Engineer: The target is a death-on-curing family protein from Methanomicrobiaceae: MVDLTVKMIIEVQIHIIMASKHQEDERTEGLVRDYGTLDYLVDEMNYINDSCTKAALMLHGIASRHPFYQGNKRTALAIAEIILMLEGGWYIAAEDEAIDLYVREVACYQHDLNEVKCWLQKNCQKM

The starting binder is a nanobody: QVQLQESGGGLVQPGGSLRLSCAASGTSNRFTFFGWYRQAPGKERELVASIFPDDSEAYAESVEGRFTISRDNVKNTLYLQMNSLKPEDTAMYYCRDIVLWSWGQGTQVTVSS

Here is the predicted structure of the unmutated complex.
Amino acid sequence: MVDLTVKMIIEVQIHIIMASKHQEDERTEGLVRDYGTLDYLVDEMNYINDSCTKAALMLHGIASRHPFYQGNKRTALAIAEIILMLEGGWYIAAEDEAIDLYVREVACYQHDLNEVKCWLQKNCQKM
Amino acid sequence: QVQLQESGGGLVQPGGSLRLSCAASGTSNRFTFFGWYRQAPGKERELVASIFPDDSEAYAESVEGRFTISRDNVKNTLYLQMNSLKPEDTAMYYCRDIVLWSWGQGTQVTVSS
């Protein structure tokens, strides 16, 4: 299993920002607003055995706590799906528009961790 | 965003082979997760193969042993080698940058006698 680390999360954010055409993303690659949140989320995964719960922790935690200046929603989604794929061969199978809407709702504090876990359980498929 | 262009689809007889290509442009290769998905008429889009940054691979059970995902980081190109093709492999095939949630436009594979 590829180990999820703070460095890996930041590299995913860098990839997202460098590929982005959004003006607000310019020069924000690798800029972390809150390293403490990233440390906390990675440490909390050590106490979780269930890959769906790990993915929910990262999706909820990154999207709603905003550890980056830009790319929090996109990074949260990418990290959650990476965990699902690596740990159990699961992937998010919802329509792109539904995913985008849901992640925006999470970023706006409209869903708690348990709700995110339930949403993932309903919207993932096994390879 | 990254631009993805699939090619290599076509009509092939059962038991035949095809090699799909996906050219990626407009991005750095610092960190890459890629996948091939397919969508048959009237069905949900499904993940059939994925490749991770350490070059490890995962396959859907329906294609394991017949399909091989690979990449060429010099050419920035992702491949899907499809052997022993069956009529049920008929679908539009899409490559995807998993991190960016970016899709190509697709290439049609039709397996028919």

Where does it sit?

Analyst: Against a mostly helical surface. Numbering each chain sequentially, CDR1 meets target Met8, Val12 and Ile82, while CDR2 covers target Met85, Leu86 and Met127. CDR3 stretches from target His15 and Ile16 to Leu77 and Asp96. All structures and binding changes here are computed, not measured.

Engineer: What do binder edits F52Y and L100F do in the first round?

Analyst: Predicted affinity falls sharply. Binder Phe52 originally rests on target Met85 and Leu86, and binder Leu100 on target His15, Ile16 and Ala19. The larger replacements may crowd these patches, but the variant cannot be placed reliably.

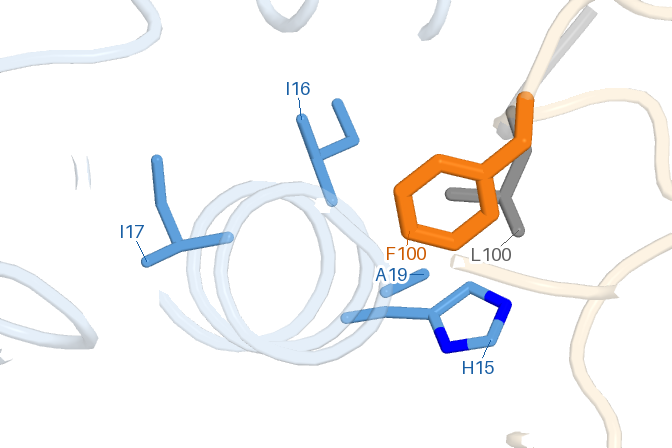
L100F overlaid on the earlier pose, with the old side chain gray, the new one orange, and target His15, Ile16, Ile17 and Ala19 blue. Each close-up shows one of several predicted models, with close polar atoms joined by dashes; the text goes by what most predictions agree on, which may be fewer bonds.

Engineer: And F52M with R96F, again from the start?

Analyst: Predicted binding is greatly reduced, with no trustworthy pose. Methionine replaces the ring against target Met85 and Leu86, and phenylalanine cannot reproduce binder Arg96's salt bridge to target Glu81. Either could matter.

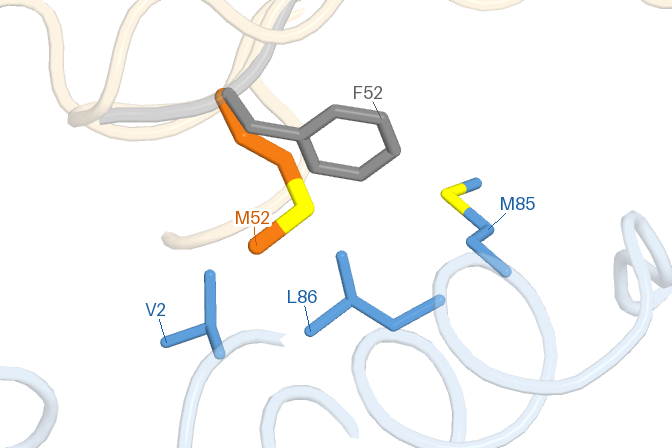
F52M overlaid on the earlier pose, with target Val2, Met85 and Leu86.

Engineer: What about F31Y and I98Y?

Analyst: The pair is predicted to be damaging. Binder residue 31 moves from target Met8 and Val12 to the more polar Glu11 and His15, while binder Tyr98 adds target Glu81 to Met85. Binder Leu100 loses target His15 and Ile16, suggesting disturbed packing.

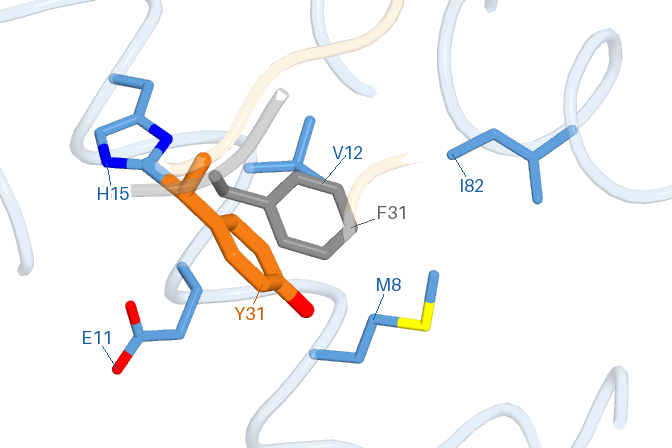
F31Y with target Met8, Glu11, Val12 and His15.

Engineer: R30H and I98P?

Analyst: Predicted affinity falls steeply, so the starting design remains the current lead. Binder Arg30 only grazes the target, whereas binder Ile98 rests on target Met85. Proline may distort CDR3, but the variant's placement is too uncertain to tell.

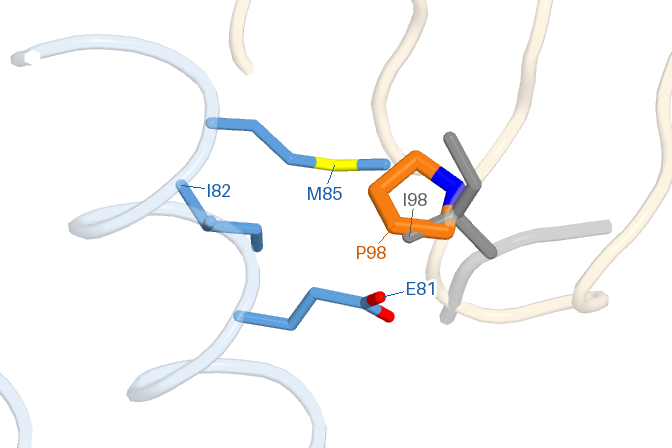
I98P with target Glu81, Ile82 and Met85.

Engineer: How do T32F, F52L and A58R fare?

Analyst: Predicted affinity rises, and this becomes the current lead. Binder Ala58 reaches only target Met127. Arginine adds target Met85, Gly88 and Gly89, and hydrogen-bonds to the backbone of Met85 and Leu86. Its long, donor-rich side chain plausibly suits exposed carbonyls at this helix end. Binder Leu52 keeps phenylalanine's partners and Phe32 has no persistent contact, though no edit is tested alone.

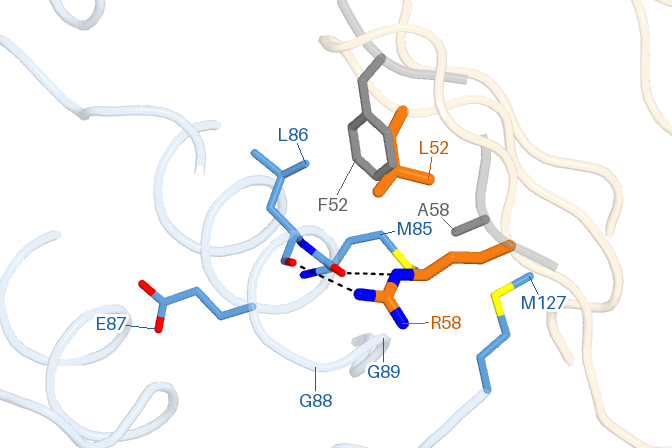
A58R and F52L with target Met85, Leu86, Gly88, Gly89 and Met127.

Engineer: Building on that, what do F33V and V99A do?

Analyst: Predicted binding is reduced. Binder Phe33 covers target Glu81, Ile82 and Met85, and binder Val99 meets target His15, Ile16 and Ala78. Both smaller replacements hardly reach the surface, probably leaving gaps.

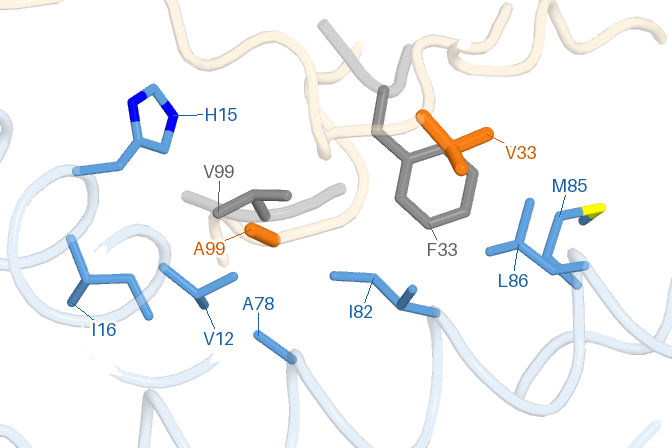
V99A and F33V with target His15, Ile16, Ala78, Ile82 and Met85.

Engineer: And R58Y with V99T?

Analyst: They are predicted to be very damaging. Binder Tyr58 keeps the hydrogen bond to target Leu86 but loses the one to Met85, along with both glycine contacts. Binder Thr99 retains valine's partners, though its hydroxyl may be costly in that largely nonpolar spot.

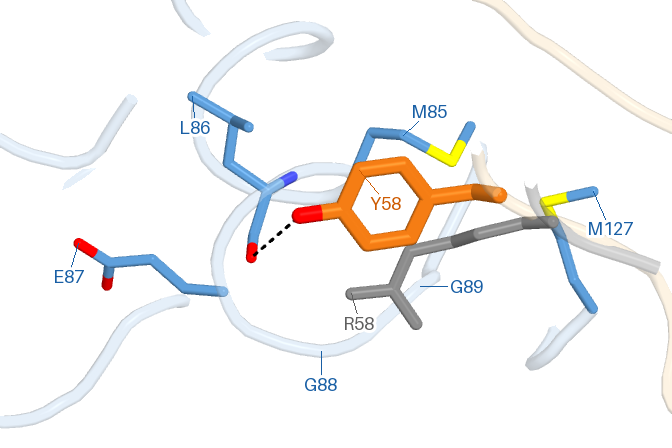
R58Y with target Met85, Leu86, Gly88, Gly89 and Met127.

Engineer: What happens with D54L and W101N?

Analyst: Predicted affinity falls. Binder Trp101 spans target Leu77, Asp96, Ile99 and Asp100. Asparagine offers just a hydrogen bond to that Asp96, probably poor compensation for the broad ring. Binder residue 54 goes from skimming target Leu86 to no lasting contact.

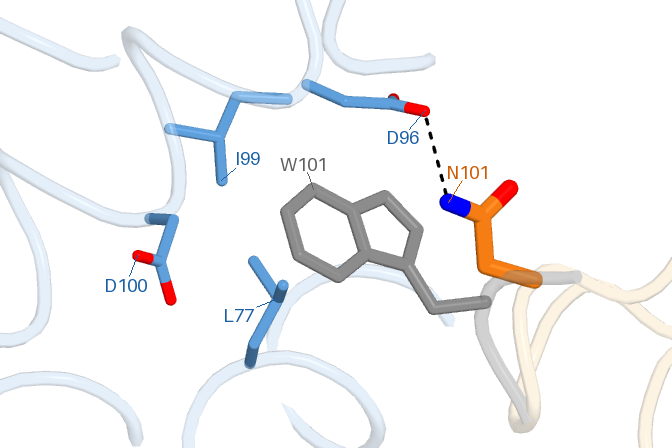
W101N with target Leu77, Asp96, Ile99 and Asp100.

Engineer: S28D and R58T?

Analyst: Predicted binding is strongly reduced. Binder Thr58 retains only target Met127, giving up arginine's backbone hydrogen bonds. Binder residue 28 merely brushes target His15 either way, so the shorter side chain at 58 is the likelier cause.

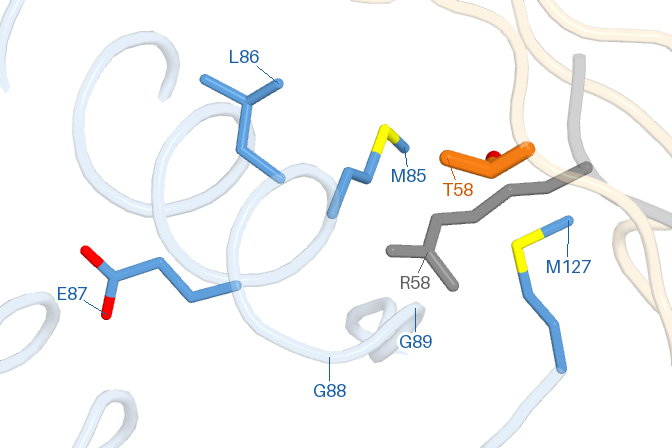
R58T with target Met85, Leu86, Gly88, Gly89 and Met127.

Engineer: How does the round with S50T, P53G and V99G go?

Analyst: Predicted affinity falls. Binder residue 50 stays against target Met127, but binder Gly53 loses proline's contact with target Ile82, and binder Gly99 scarcely reaches target Ile16 and Ala78. The glycines remove packing surface and may also loosen both loops.

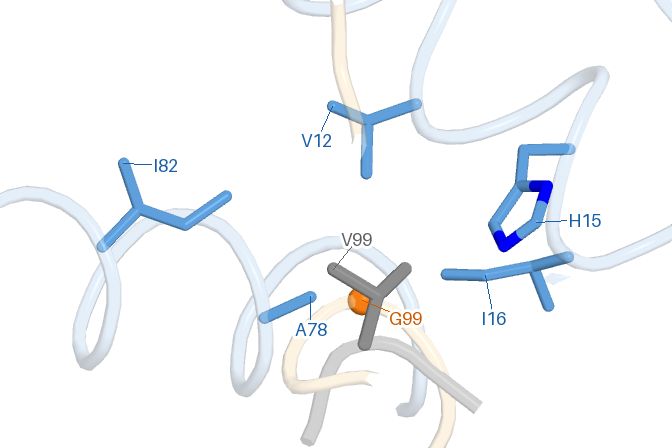
V99G with target His15, Ile16, Ala78 and Ile82.

Engineer: What about G26A, F33Y and Y59W?

Analyst: Predicted binding is essentially unchanged, and the edits are not kept. Binder Tyr33 covers target Glu81, Ile82 and Met85 just as phenylalanine does. Binder residues 26 and 59 are peripheral before and after, which fits the neutral result.

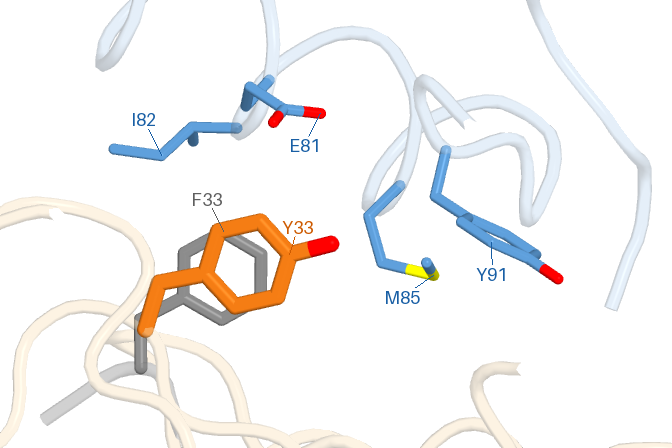
F33Y with target Glu81, Ile82, Met85 and Tyr91.

Engineer: And F33Q with P53F?

Analyst: The pair is predicted to be advantageous and joins the current lead. Binder Phe53 trades proline's contact with target Ile82 for Met8 and Leu86, hydrophobic partners suited to a ring. Binder Gln33 keeps only target Met85. Nearby, binder Phe32 gains target Val12 and binder Ser50 gains target Met85. The loops may fit better together, but neither edit can be credited alone.

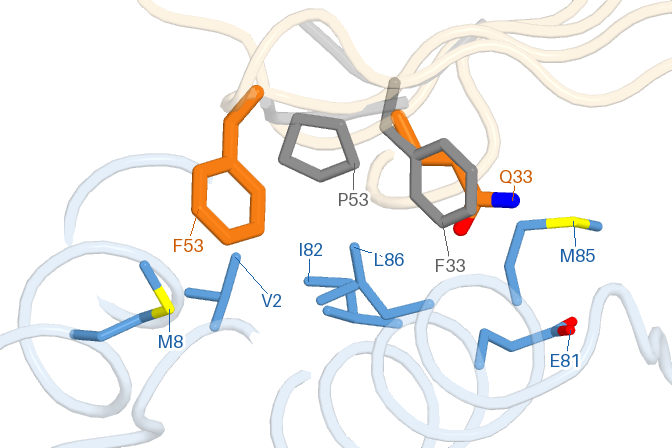
F33Q and P53F with target Met8, Glu81, Ile82, Met85 and Leu86.

Engineer: From there, what do F32N, Y59F and W101S do?

Analyst: Predicted binding is reduced. Binder Phe32 now lies against target Glu11, Val12 and His15, whereas asparagine only hydrogen-bonds to His15. Binder Ser101 abandons nearly all of tryptophan's patch, and residue 59 stays marginal. Losing two packed rings is a plausible explanation.

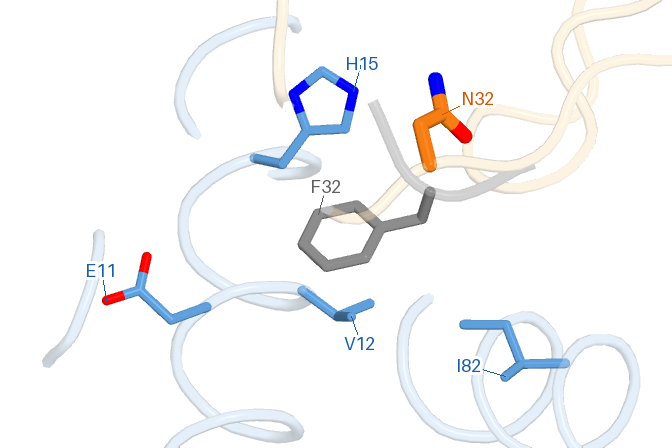
F32N with target Glu11, Val12, His15 and Ile82.

Engineer: R30E, S56N and Y59K?

Analyst: Together they are predicted to be damaging. Binder Arg30 forms a salt bridge with target Glu11 in the current lead; glutamate loses it and may be repelled. Binder Asn56 gains firmer contact with target Leu86, apparently too little to compensate, while binder residue 59 still only skims target Met127.

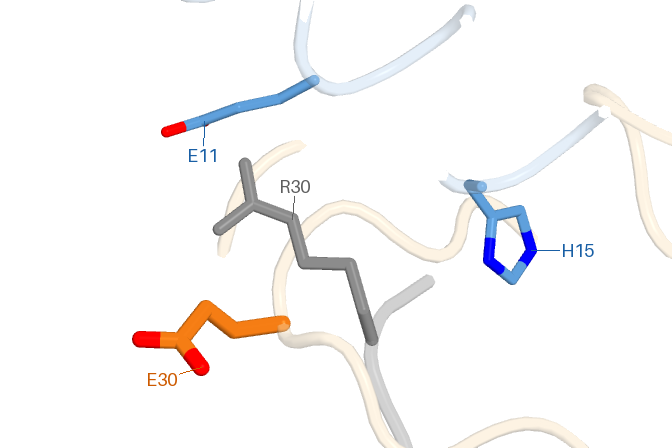
R30E with target Glu11 and His15.

Engineer: How about T27S and R96P?

Analyst: Predicted affinity falls a long way. Proline removes binder Arg96's salt bridge, here with target Asp96, and may strain the base of CDR3. The pose shifts, and binder Leu47 leaves target Tyr91 and Met127. Binder residue 27 just swaps a faint contact with target His15 for one with Met18.

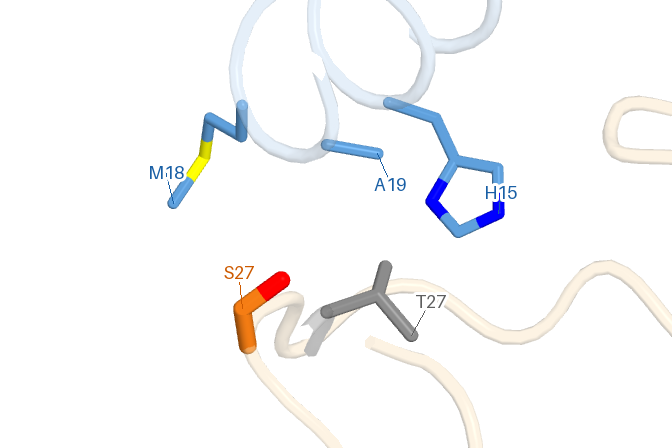
T27S with target His15, Met18 and Ala19.

Engineer: And Q33Y with D54Y?

Analyst: Predicted binding is greatly reduced. Binder residue 33 moves from target Met85 to Ile82, binder Tyr54 loses aspartate's slight contact with target Leu86, and binder Arg30 loses its salt bridge. Tyrosine at 33 appears tolerated alongside binder Pro53, so crowding with Phe53 is possible, though D54Y could also be responsible.

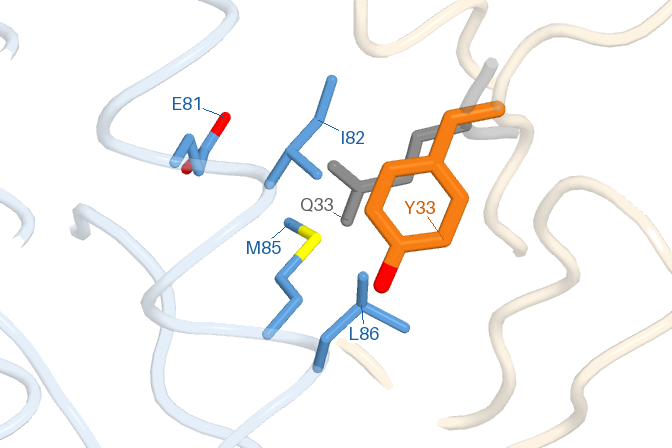
Q33Y with target Glu81, Ile82, Met85 and Leu86.

Engineer: Which design comes out best overall?

Analyst: The one carrying T32F, F33Q, F52L, P53F and A58R, with a confidently modelled interface and predicted binding much improved over the start. Its sequence is: QVQLQESGGGLVQPGGSLRLSCAASGTSNRFFQFGWYRQAPGKERELVASILFDDSERYAESVEGRFTISRDNVKNTLYLQMNSLKPEDTAMYYCRDIVLWSWGQGTQVTVSS

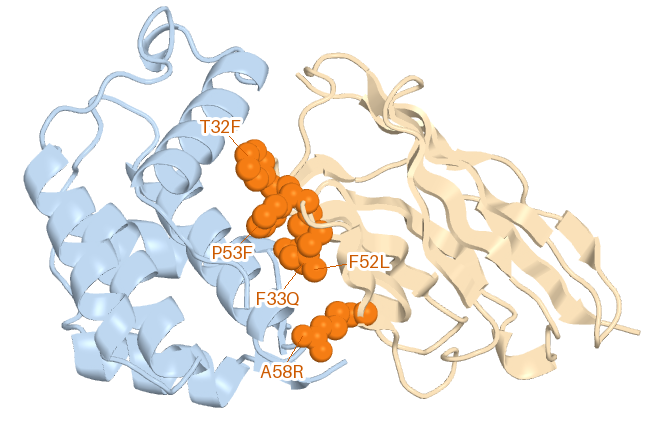
The final complex, with the target pale blue, the binder pale orange, and side chains that differ from the start as orange spheres.

Engineer: So what does this target want from a binder?

Analyst: The predictions favor hydrophobic coverage of its helices. That means binder rings at 32 against target Val12 and His15, at 53 against target Met8 and Leu86, and at 101 against target Leu77 and Ile99. Aliphatic side chains fill in, with binder Leu52 on target Met85 and Leu86, and binder Val99 and Leu100 around target Ile16.

They also favor binder arginines: at 58 for the backbone of target Met85 and Leu86, at 30 for target Glu11, and at 96 for target Asp96.

They disfavor shrinking binder residues 99 or 101, replacing those arginines, prolines at 96 or 98, and possibly a large ring at 33 alongside Phe53. Because the edits always come in groups, each preference remains an inference.